# Mutating an antibody against a barstar domain protein

A glutamate on one helix sits at the heart of this site, meeting both charged and aromatic side chains of the starting antibody Fv. The target is a bacterial barstar (barnase inhibitor) domain-containing protein. All structures and binding outcomes here are computed, not measured.

Target: MKDFYVGFEGEPEIRFVVNGVGVPEQVLRIWDGYFDAIVERIELESGQWTGLALPYHLHEGWYDGAPWKVPDLVHVLGQWRRIRTAGLSPQCLEVHAAVLELLNTAVECNAEVWISEE

Starting antibody: VH: EVQLVESGGGLVQPGGSLRLSCVASGLTSDYFPMSWVRQAPGKGLEWVSAIRGFGGYAYYSDSVKGRFTISRDSSMNTLYLQMDSLRVEDTAVYFCARGGYLEHEDVVSSSSTFAYWGQGTLVTVSS VL: QSVVTQPPSVSAAPGQKVTISCSGGSFNLDVDPVSWYQQLPGTAPKLLIYDNGYRPSGIPDRFSGSKSGTSATLDITGLQTGDEADYYCGTKKGLSGIYVFGGGTKLTVL

Predicted structure:
């Protein structure tokens, strides 16, 4: 599994962790700059922030000093899939793809996803 | 440009075995799953199997489970389908397919969407 | 065996509109995005619509997809003779890694 934090030591790190019975533990380490560039592209749904966008824009959830469990994982998967990727750097595209496949795996295996800032 | 090229099709007797290959080139990421989809002569599309690039999980349709084995060699960008205990109803053109970022698109085709297809390889199971 | 239903055929004259349905009572279309594929005679399938309604570059806007409840539709307007093909919808079966295609719809342009 590729590490998207190498070379950014001392800067904030975002982690996605997959947990579930019979699922290989998967951890994805992401420099916050890559994460921000992607998540800022999530659009309002019916005039509201939803899924990952809500805690992101309110500066809550994984920003509160503890791992945050992704609610409604299926909705978050769809949200992530629909992020507009034009103009993202090659590194951000790889991060987008890795998170997308992590979310797909978690949904298919009925596992949980937790996000933390380190 | 992403390209998928299948090979290994041919004529085989019922109960026999055959191994299909699909070589991928132009990939921007190897996280996306790769799939086999078949089409019997004059029939519709039937999804056969997929293997995830992330985590290595393999999935099979009920029609082939226990007889077919999908595998992937990421170092060679090659997908395989080992087909054992072949039956006449396995006769079909076998396509390799996958999702991924579409050229010039600002929304990714999901991993559950076949953005890229090979030309297919014909498998005939006949006595 | 397909658990997703499509009409076996549709037809219309050049310039007209057709609608091809894709339905399966067990699908949640908010969870299971629907894609549409075009297969011209003697060729491999080609992605036409993904994630219910997005169009890849190079697909004209006279092709459109939409969803409602357990049903999805492909609309083709301004029909051309080159649109004569087989059309398949596809989606995941539930939340599994299992995929399923509809039975296919033959479009004839009269």
């Amino acid at each position: 599994m590729k590490d998207f934090y190498v070379g950014f030591e001392g800067e904030p790190e975002i982690r996605f962790v997959v947990n579930g019975v019979g699922v290989p533990e998967q951890v994805l380490r992401i420099w916050d700059g890559y994460f921000d560039a992607i998540v800022e592209r999530i659009e309002l749904e019916s005039g509201q922030w939803t899924g990952l966008a809500l805690p992101y824009h309110l500066h809550e959830g994984w920003y509160d000093g503890a791992p945050w469990k992704v609610p409604d994982l299926v909705h978050v998967l769809g949200q992530w899939r629909r992020i507009r990727t034009a103009g993202l750097s090659p590194q951000c595209l790889e991060v987008h793809a890795a998170v997308l496949e992590l979310l797909n795996t978690a949904v298919e295996c009925n596992a949980e996803v937790w996000i933390s800032e380190e | 440009e992403v390209q998928l090229v299948e090979s290994g099709g041919g004529l085989v007797q019922p109960g026999g075995s055959l191994r299909l290959s699909c070589v991928a080139s132009g990939l921007t990421s190897d996280y996306f799953p790769m799939s086999w989809v078949r089409q019997a002569p004059g029939k519709g599309l039937e999804w056969v199997s997929a293997i995830r690039g992330f985590g290595g999980y393999a999935y099979y349709s009920d029609s082939v489970k226990g007889r077919f084995t999908i595998s992937r060699d990421s170092s060679m960008n090659t997908l395989y389908l080992q087909m054992d205990s072949l039956r006449v109803e396995d006769t079909a053109v076998y396509f390799c397919a996958r999702g991924g970022y579409l050229e010039h698109e600002d929304v990714v085709s999901s991993s559950s969407t076949f953005a890229y297809w090979g030309q297919g390889t014909l498998v005939t199971v006949s006595s | 065996q397909s658990v997703v239903t499509q009409p076996p055929s549709v037809s219309a004259a050049p310039g007209q509109k057709v609608t091809i349905s894709c339905s399966g009572g067990s699908f949640n279309l908010d969870v299971d995005p629907v894609s549409w594929y075009q297969q011209l005679p003697g060729t491999a399938p080609k992605l036409l619509i993904y994630d219910n309604g997005y169009r890849p570059s190079g697909i004209p806007d006279r092709f459109s997809g939409s969803k409602s409840g357990t049903s999805a539709t492909l609309d083709i307007t301004g029909l051309q003779t080159g649109d004569e093909a087989d059309y398949y919808c596809g989606t995941k079966k539930g939340l599994s890694g299992i995929y399923v295609f509809g039975g296919g719809t033959k479009l004839t342009v009269l």

That glutamate is Glu101. Antibody residues are marked heavy or light, and unmarked residues are the target's. Numbering is sequential along each chain. The parent is the best design so far.

## Trial 1: heavy p.Arg52Ile + light p.Lys93Pro + light p.Leu95Met

Q: What does removing two positive charges and exchanging a leucine do in CDR-H2 and CDR-L3?

A: Predicted binding is much weaker, so the starting design stays. Isoleucine cannot reproduce heavy Arg52's salt bridges to Glu101 and Glu108. That is a plausible cause, but the new complex is too uncertain for its contacts to be read.

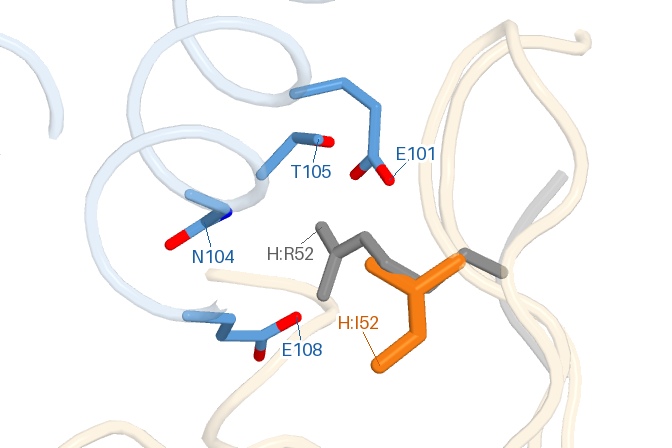
Heavy p.Arg52Ile, old side chain gray and new orange, with target Glu101 and Glu108 in blue. Each close-up shows one of several predicted models, with close polar atoms joined by dashes; the text goes by what most predictions agree on, which may be fewer bonds.

## Trial 2: heavy p.Asp106Asn + light p.Leu29Glu

Q: What if CDR-H3 loses an acid and CDR-L1 gains one?

A: Predicted binding is stronger, and both mutations carry forward. Heavy position 106 goes from glancing contact to a backbone hydrogen bond with Thr85 and packing against Ala86. Light Glu29 replaces an unengaged leucine and brushes Arg81 and Arg82, whose charge probably suits it.

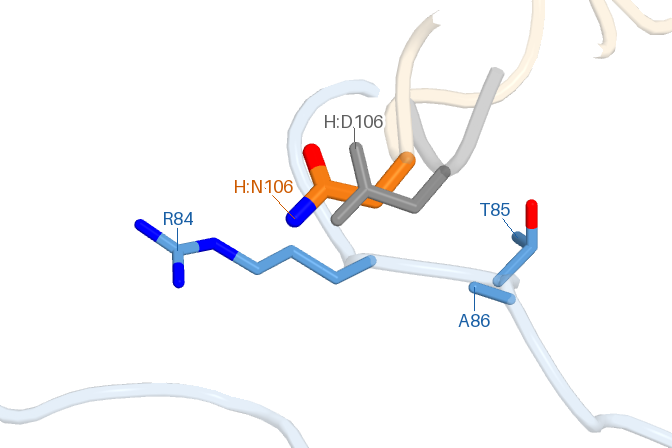
Heavy p.Asp106Asn beside target Arg84, Thr85 and Ala86.

## Trial 3: heavy p.Phe32Arg + heavy p.Tyr101Phe

Q: How does arginine in CDR-H1 fare alongside one less hydroxyl in CDR-H3?

A: The pair is predicted to be harmful and is dropped. Heavy Arg32 trades packing on Ala97 for a salt bridge to Glu94. Heavy Phe101 still rests against Leu93 and Ala97 but cannot hydrogen-bond to their backbones, which may contribute.

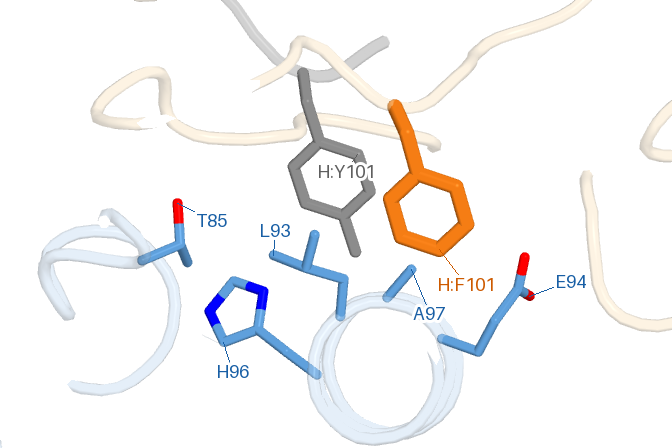
Heavy p.Tyr101Phe with target Leu93, His96 and Ala97.

## Trial 4: heavy p.Asp30Phe + heavy p.Ser110Asn

Q: What about a ring in CDR-H1 and an amide in CDR-H3?

A: Together they are predicted to be neutral, and the parent stays. Heavy position 30 has no lasting contact either way, and heavy Asn110 only grazes Arg81 where serine was unengaged.

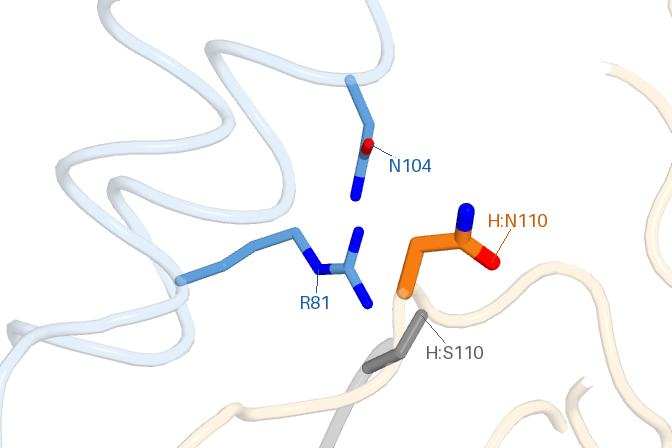
Heavy p.Ser110Asn near target Arg81 and Asn104.

## Trial 5: heavy p.Gly53Tyr + heavy p.Ser110Asn + heavy p.Ser111Pro

Q: What happens when that asparagine comes with a neighboring proline and a CDR-H2 tyrosine?

A: The set is predicted to be beneficial and makes the new parent. Unlike the glycine, heavy Tyr53 lies against Glu101 and offers it a backbone hydrogen bond. Heavy Pro111 exchanges serine's hydrogen bonds to Glu101 and Asn104 for nonpolar contact with Leu100, while heavy Asn110 meets Arg81. Added packing may explain the gain, though no mutation is isolated.

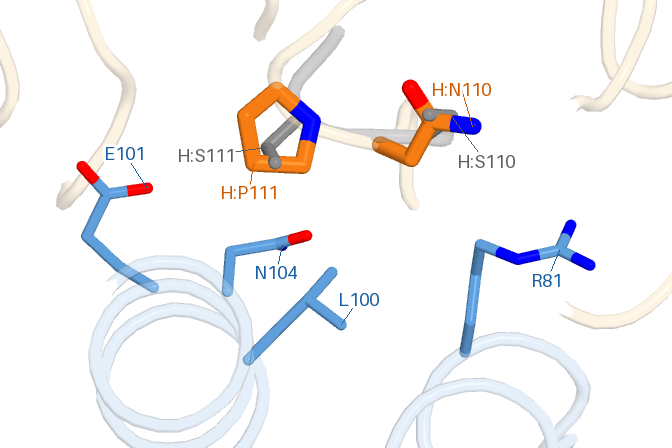
Heavy p.Ser111Pro + heavy p.Ser110Asn with target Arg81, Leu100, Glu101 and Asn104.

## Trial 6: heavy p.Arg52Lys + heavy p.Phe54Ile + heavy p.Asn106Asp

Q: How do lysine and isoleucine in CDR-H2 fare with aspartate restored in CDR-H3?

A: They are predicted to be strongly deleterious and are discarded. Heavy Lys52 keeps both salt bridges, and heavy Asp106 adds one to Arg84. However, heavy Ile54 leaves the ring's partners Gln26, Glu101 and Leu102 for Met1 and Thr105, and heavy Tyr53 releases Glu101. Charge pairing alone seems insufficient.

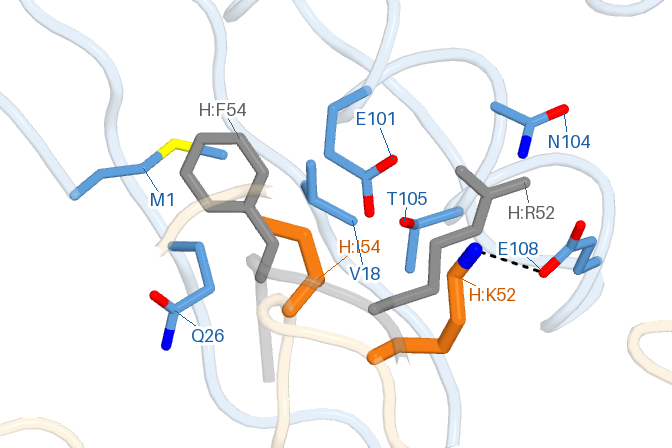
Heavy p.Phe54Ile + heavy p.Arg52Lys with target Met1, Gln26, Glu101 and Glu108.

## Trial 7: heavy p.Asp30Phe + heavy p.Phe32Tyr + heavy p.Gly56Ala

Q: What comes of enlarging three residues across CDR-H1 and CDR-H2?

A: Predicted binding is stronger, and all three join the parent. Their own contacts do not explain it: heavy positions 30 and 56 remain unengaged, and heavy Tyr32 only skims Ala97, where phenylalanine packed. The effect may be indirect, since heavy Arg52 gains Thr105, heavy Tyr57 gains Val23, and heavy Glu103 hydrogen-bonds to Thr85.

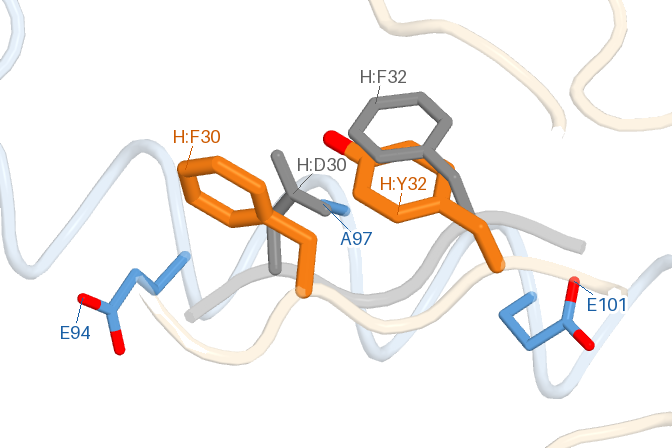
Heavy p.Phe32Tyr + heavy p.Asp30Phe with target Glu94, Ala97 and Glu101.

## Trial 8: heavy p.Arg52Lys + heavy p.Tyr53Leu

Q: What if adjacent CDR-H2 residues become lysine and leucine?

A: Predicted binding is far weaker, so neither is kept. Heavy Lys52 bridges only to Glu108, and heavy Leu53 loses the hydrogen bonds to Glu101 and the Lys2 backbone. Both positions thus loosen around Glu101, a likely cost.

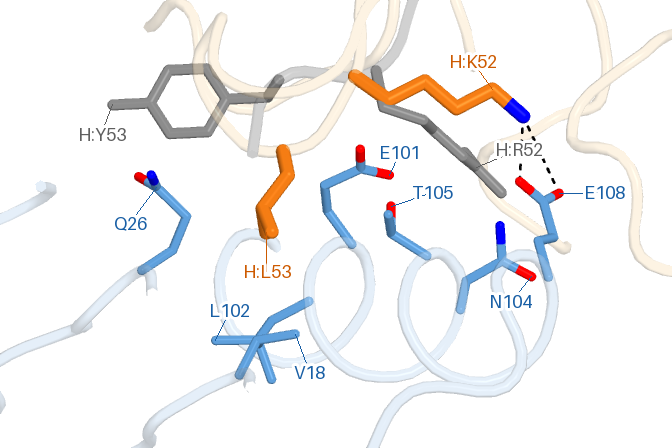
Heavy p.Arg52Lys + heavy p.Tyr53Leu near target Glu101 and Glu108.

## Trial 9: heavy p.Pro33Asn + heavy p.Val107Asp + heavy p.Ser109Phe

Q: How do an acid and a ring in CDR-H3 combine with asparagine in CDR-H1?

A: They are predicted to be very harmful, leaving the parent unchanged. Heavy Val107 packed against Arg81 and Arg82, yet aspartate pairs with neither, and heavy Val108 loses its bond to the Arg81 backbone. The other two positions stay marginal. Fit may matter more than charge here.

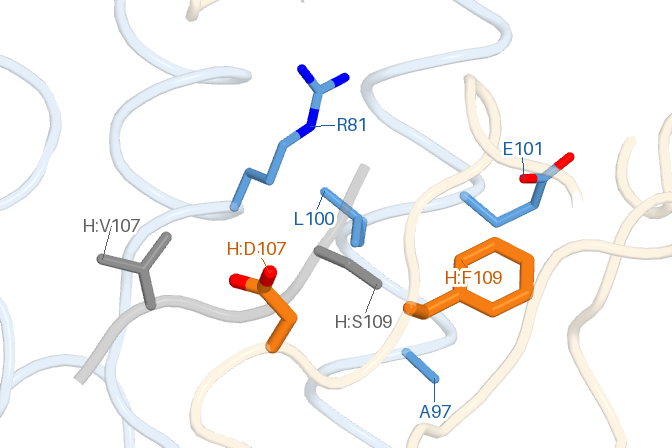
Heavy p.Val107Asp + heavy p.Ser109Phe near target Arg81 and Leu100, with the old binder overlaid on the new pose.

## Trial 10: heavy p.Tyr32Phe + heavy p.Arg52Lys + heavy p.Phe54Ile

Q: What if the CDR-H2 lysine and isoleucine accompany a CDR-H1 reversion?

A: The parent stays, as predicted binding is much weaker. Heavy Phe32 regains Ala97, but heavy Lys52 lacks the Glu101 salt bridge and the smaller heavy Ile54 misses Leu28 and Ala98. Heavy Tyr53 also lets go of Glu101.

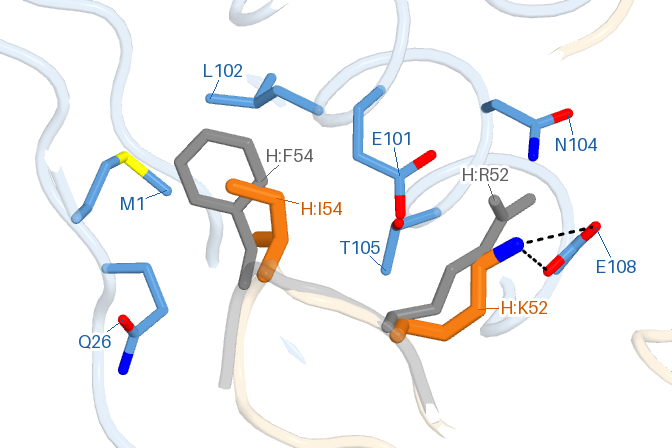
Heavy p.Phe54Ile + heavy p.Arg52Lys with target Gln26, Glu101, Leu102 and Glu108.

## Trial 11: heavy p.Tyr57Leu + light p.Glu29Asp + light p.Gly97Asp

Q: What do a CDR-H2 leucine and aspartates in CDR-L1 and CDR-L3 do?

A: They are predicted to be highly deleterious and are dropped. Heavy Leu57 keeps Cys109 but loses Val23 and Thr105, and light Asp29 loses a backbone hydrogen bond to Arg81. Light Asp97 puts negative charge near Glu101, and repulsion may be why the antibody shifts.

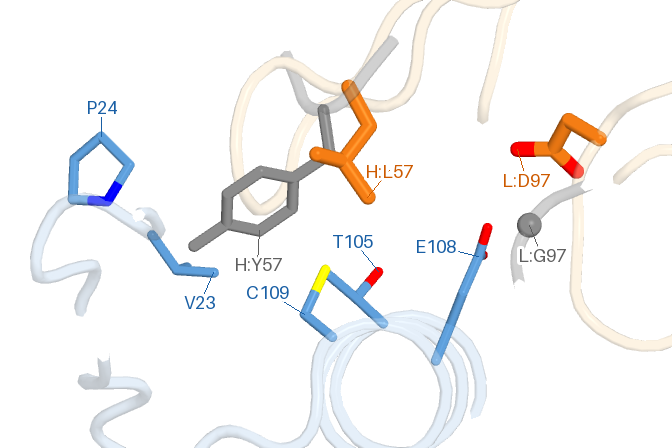
Heavy p.Tyr57Leu + light p.Gly97Asp with target Val23, Thr105, Glu108 and Cys109.

## Trial 12: heavy p.Arg52Lys + heavy p.Val108Gly

Q: How does the CDR-H2 lysine fare with glycine in CDR-H3?

A: Predicted binding is weaker, and the parent stands. Heavy Lys52 holds both salt bridges but not the packing on Asn104. Heavy Gly108 loses valine's contact with His96 and its backbone bonds to Arg81, perhaps because the loop becomes more flexible.

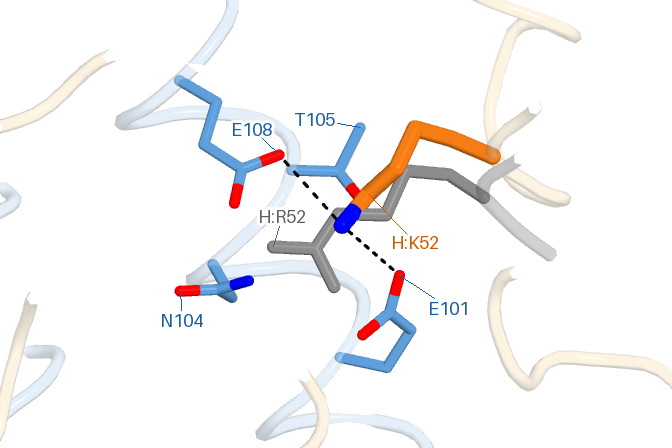
Heavy p.Arg52Lys with target Glu101, Asn104, Thr105 and Glu108.

## Trial 13: heavy p.Tyr101Arg + heavy p.Asn106Ser + heavy p.Val108Asp

Q: What follows from two new charges and a serine in CDR-H3?

A: This set is predicted to be very harmful and is not kept. Heavy Arg101 still hydrogen-bonds to His96, but its packing moves from His96 and Ala97 to Leu93. Heavy Asp108 loses His96 and the Arg81 bonds, while heavy position 106 stays peripheral. Charges may substitute poorly for packing here.

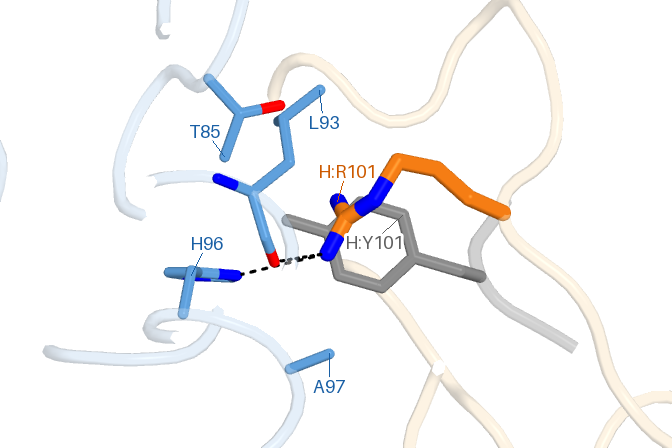
Heavy p.Tyr101Arg near target Leu93, His96 and Ala97.

## Trial 14: heavy p.Tyr32Glu + heavy p.Val108Leu + light p.Ser96Tyr

Q: What about an acid in CDR-H1 with extra bulk in CDR-H3 and CDR-L3?

A: Predicted binding is far weaker, so the parent remains. Heavy Leu108 packs more widely, on Thr85, His96 and Ala97, but forfeits valine's backbone bonds to Arg81, which may matter more. The other two positions remain at the fringe, while heavy Tyr53 and heavy Tyr59 lose their bonds to the glutamates.

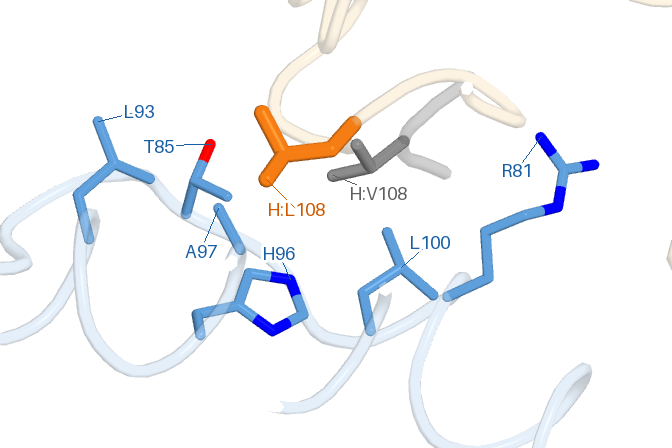
Heavy p.Val108Leu with target Arg81, Thr85, His96 and Ala97.

## Trial 15: heavy p.Arg52Lys + heavy p.Asn106Asp + heavy p.Asn110Ser

Q: What if two CDR-H3 reversions accompany the CDR-H2 lysine?

A: They are predicted to be deleterious and are set aside. Both reverted positions touch lightly before and after. Heavy Lys52 retains its salt bridges, but heavy Tyr53 and heavy Tyr59 lose hydrogen bonds to Glu101 and Glu108 respectively. Arginine's broad, flat tip may help organize its neighbors.

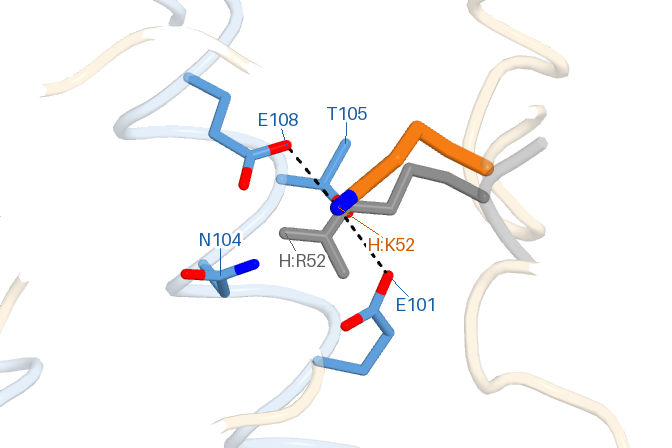
Heavy p.Arg52Lys beside target Glu101 and Glu108.

## Trial 16: heavy p.Tyr53Gly + heavy p.Tyr57Lys + heavy p.Asn106Asp

Q: What does replacing two CDR-H2 tyrosines do alongside the CDR-H3 aspartate?

A: Predicted binding is weaker, and nothing carries forward. Heavy Gly53 keeps only the backbone bond to Glu101, and heavy Lys57 keeps only Cys109. Heavy Asp106 gains an Arg84 salt bridge and a Thr85 hydrogen bond, apparently too little to offset the missing rings.

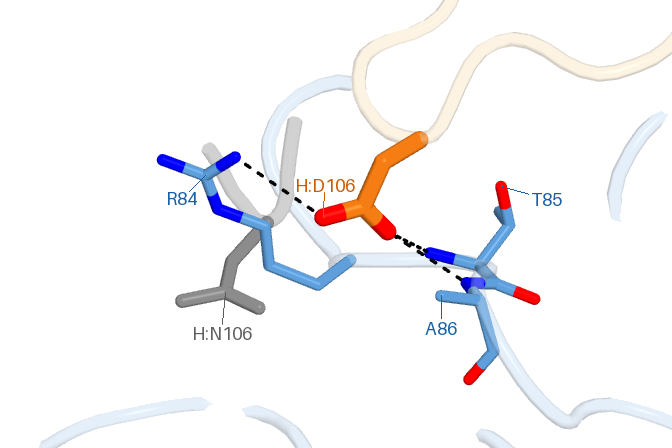
Heavy p.Asn106Asp near target Arg84, Thr85 and Ala86, with the old binder overlaid on the new pose.

## Trial 17: heavy p.Tyr57Lys + heavy p.Ser109Lys + light p.Gly97Glu

Q: How do lysines in CDR-H2 and CDR-H3 fare with glutamate in CDR-L3?

A: They are predicted to be strongly harmful and are discarded. Heavy Lys57 loses Val23 and Thr105, and heavy Lys109 finds no stable partner. Light Glu97 approaches Glu101 and the antibody shifts, as with aspartate there, again suggesting repulsion.

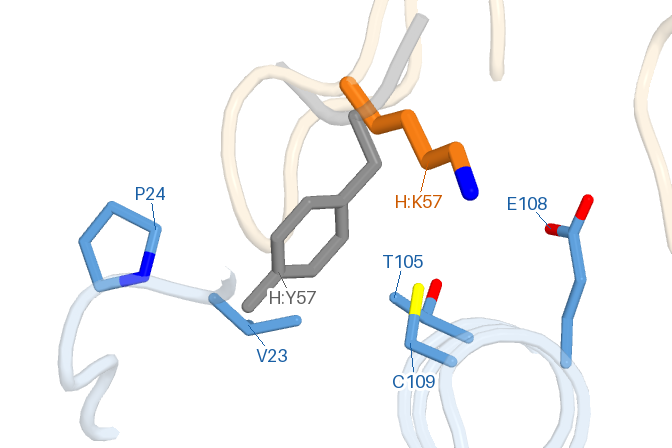
Heavy p.Tyr57Lys with target Val23, Thr105 and Cys109.

## The resulting design

The best design comes from trial 7 and includes the mutations of trials 2 and 5. Its predicted binding is much stronger than the starting antibody's, and its interface is modelled with confidence.

Final antibody: VH: EVQLVESGGGLVQPGGSLRLSCVASGLTSFYYPMSWVRQAPGKGLEWVSAIRYFGAYAYYSDSVKGRFTISRDSSMNTLYLQMDSLRVEDTAVYFCARGGYLEHENVVSNPSTFAYWGQGTLVTVSS VL: QSVVTQPPSVSAAPGQKVTISCSGGSFNEDVDPVSWYQQLPGTAPKLLIYDNGYRPSGIPDRFSGSKSGTSATLDITGLQTGDEADYYCGTKKGLSGIYVFGGGTKLTVL

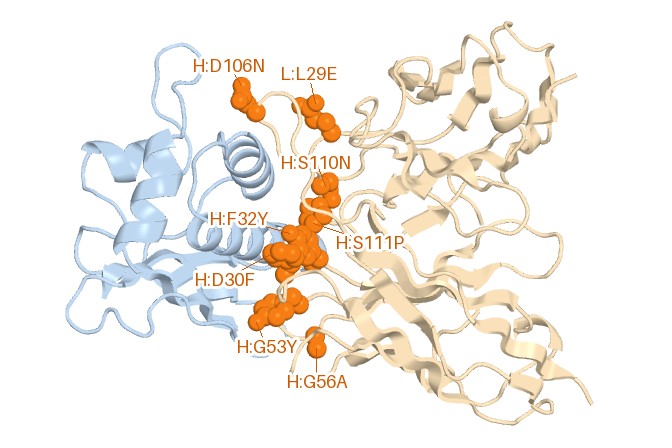
The final complex, with the target pale blue, the binder pale orange and side chains changed from the start as orange spheres.

## What this target wants

The predictions favor arginine at heavy 52, bridging Glu101 and Glu108, surrounded by aromatics: heavy Tyr53, heavy Phe54, heavy Tyr57 and heavy Tyr59. Every design with lysine at heavy 52 has weaker predicted binding, although that mutation never appears alone.

In CDR-H3 they favor heavy Tyr101 against His96 and Ala97, valines at heavy 107 and 108 along Arg81, and heavy Pro111 against Leu100. The light chain supplies complementary charge, with light Asp30 and light Asp51 at the target's arginine patch and light Lys92 at Glu108.

The predictions disfavor acids at light 97, loss of the CDR-H2 rings, and replacements of heavy Val108 that break its backbone bonds to Arg81. These preferences are inferred from grouped mutations, in which a new salt bridge repeatedly fails to make up for lost packing and hydrogen bonds.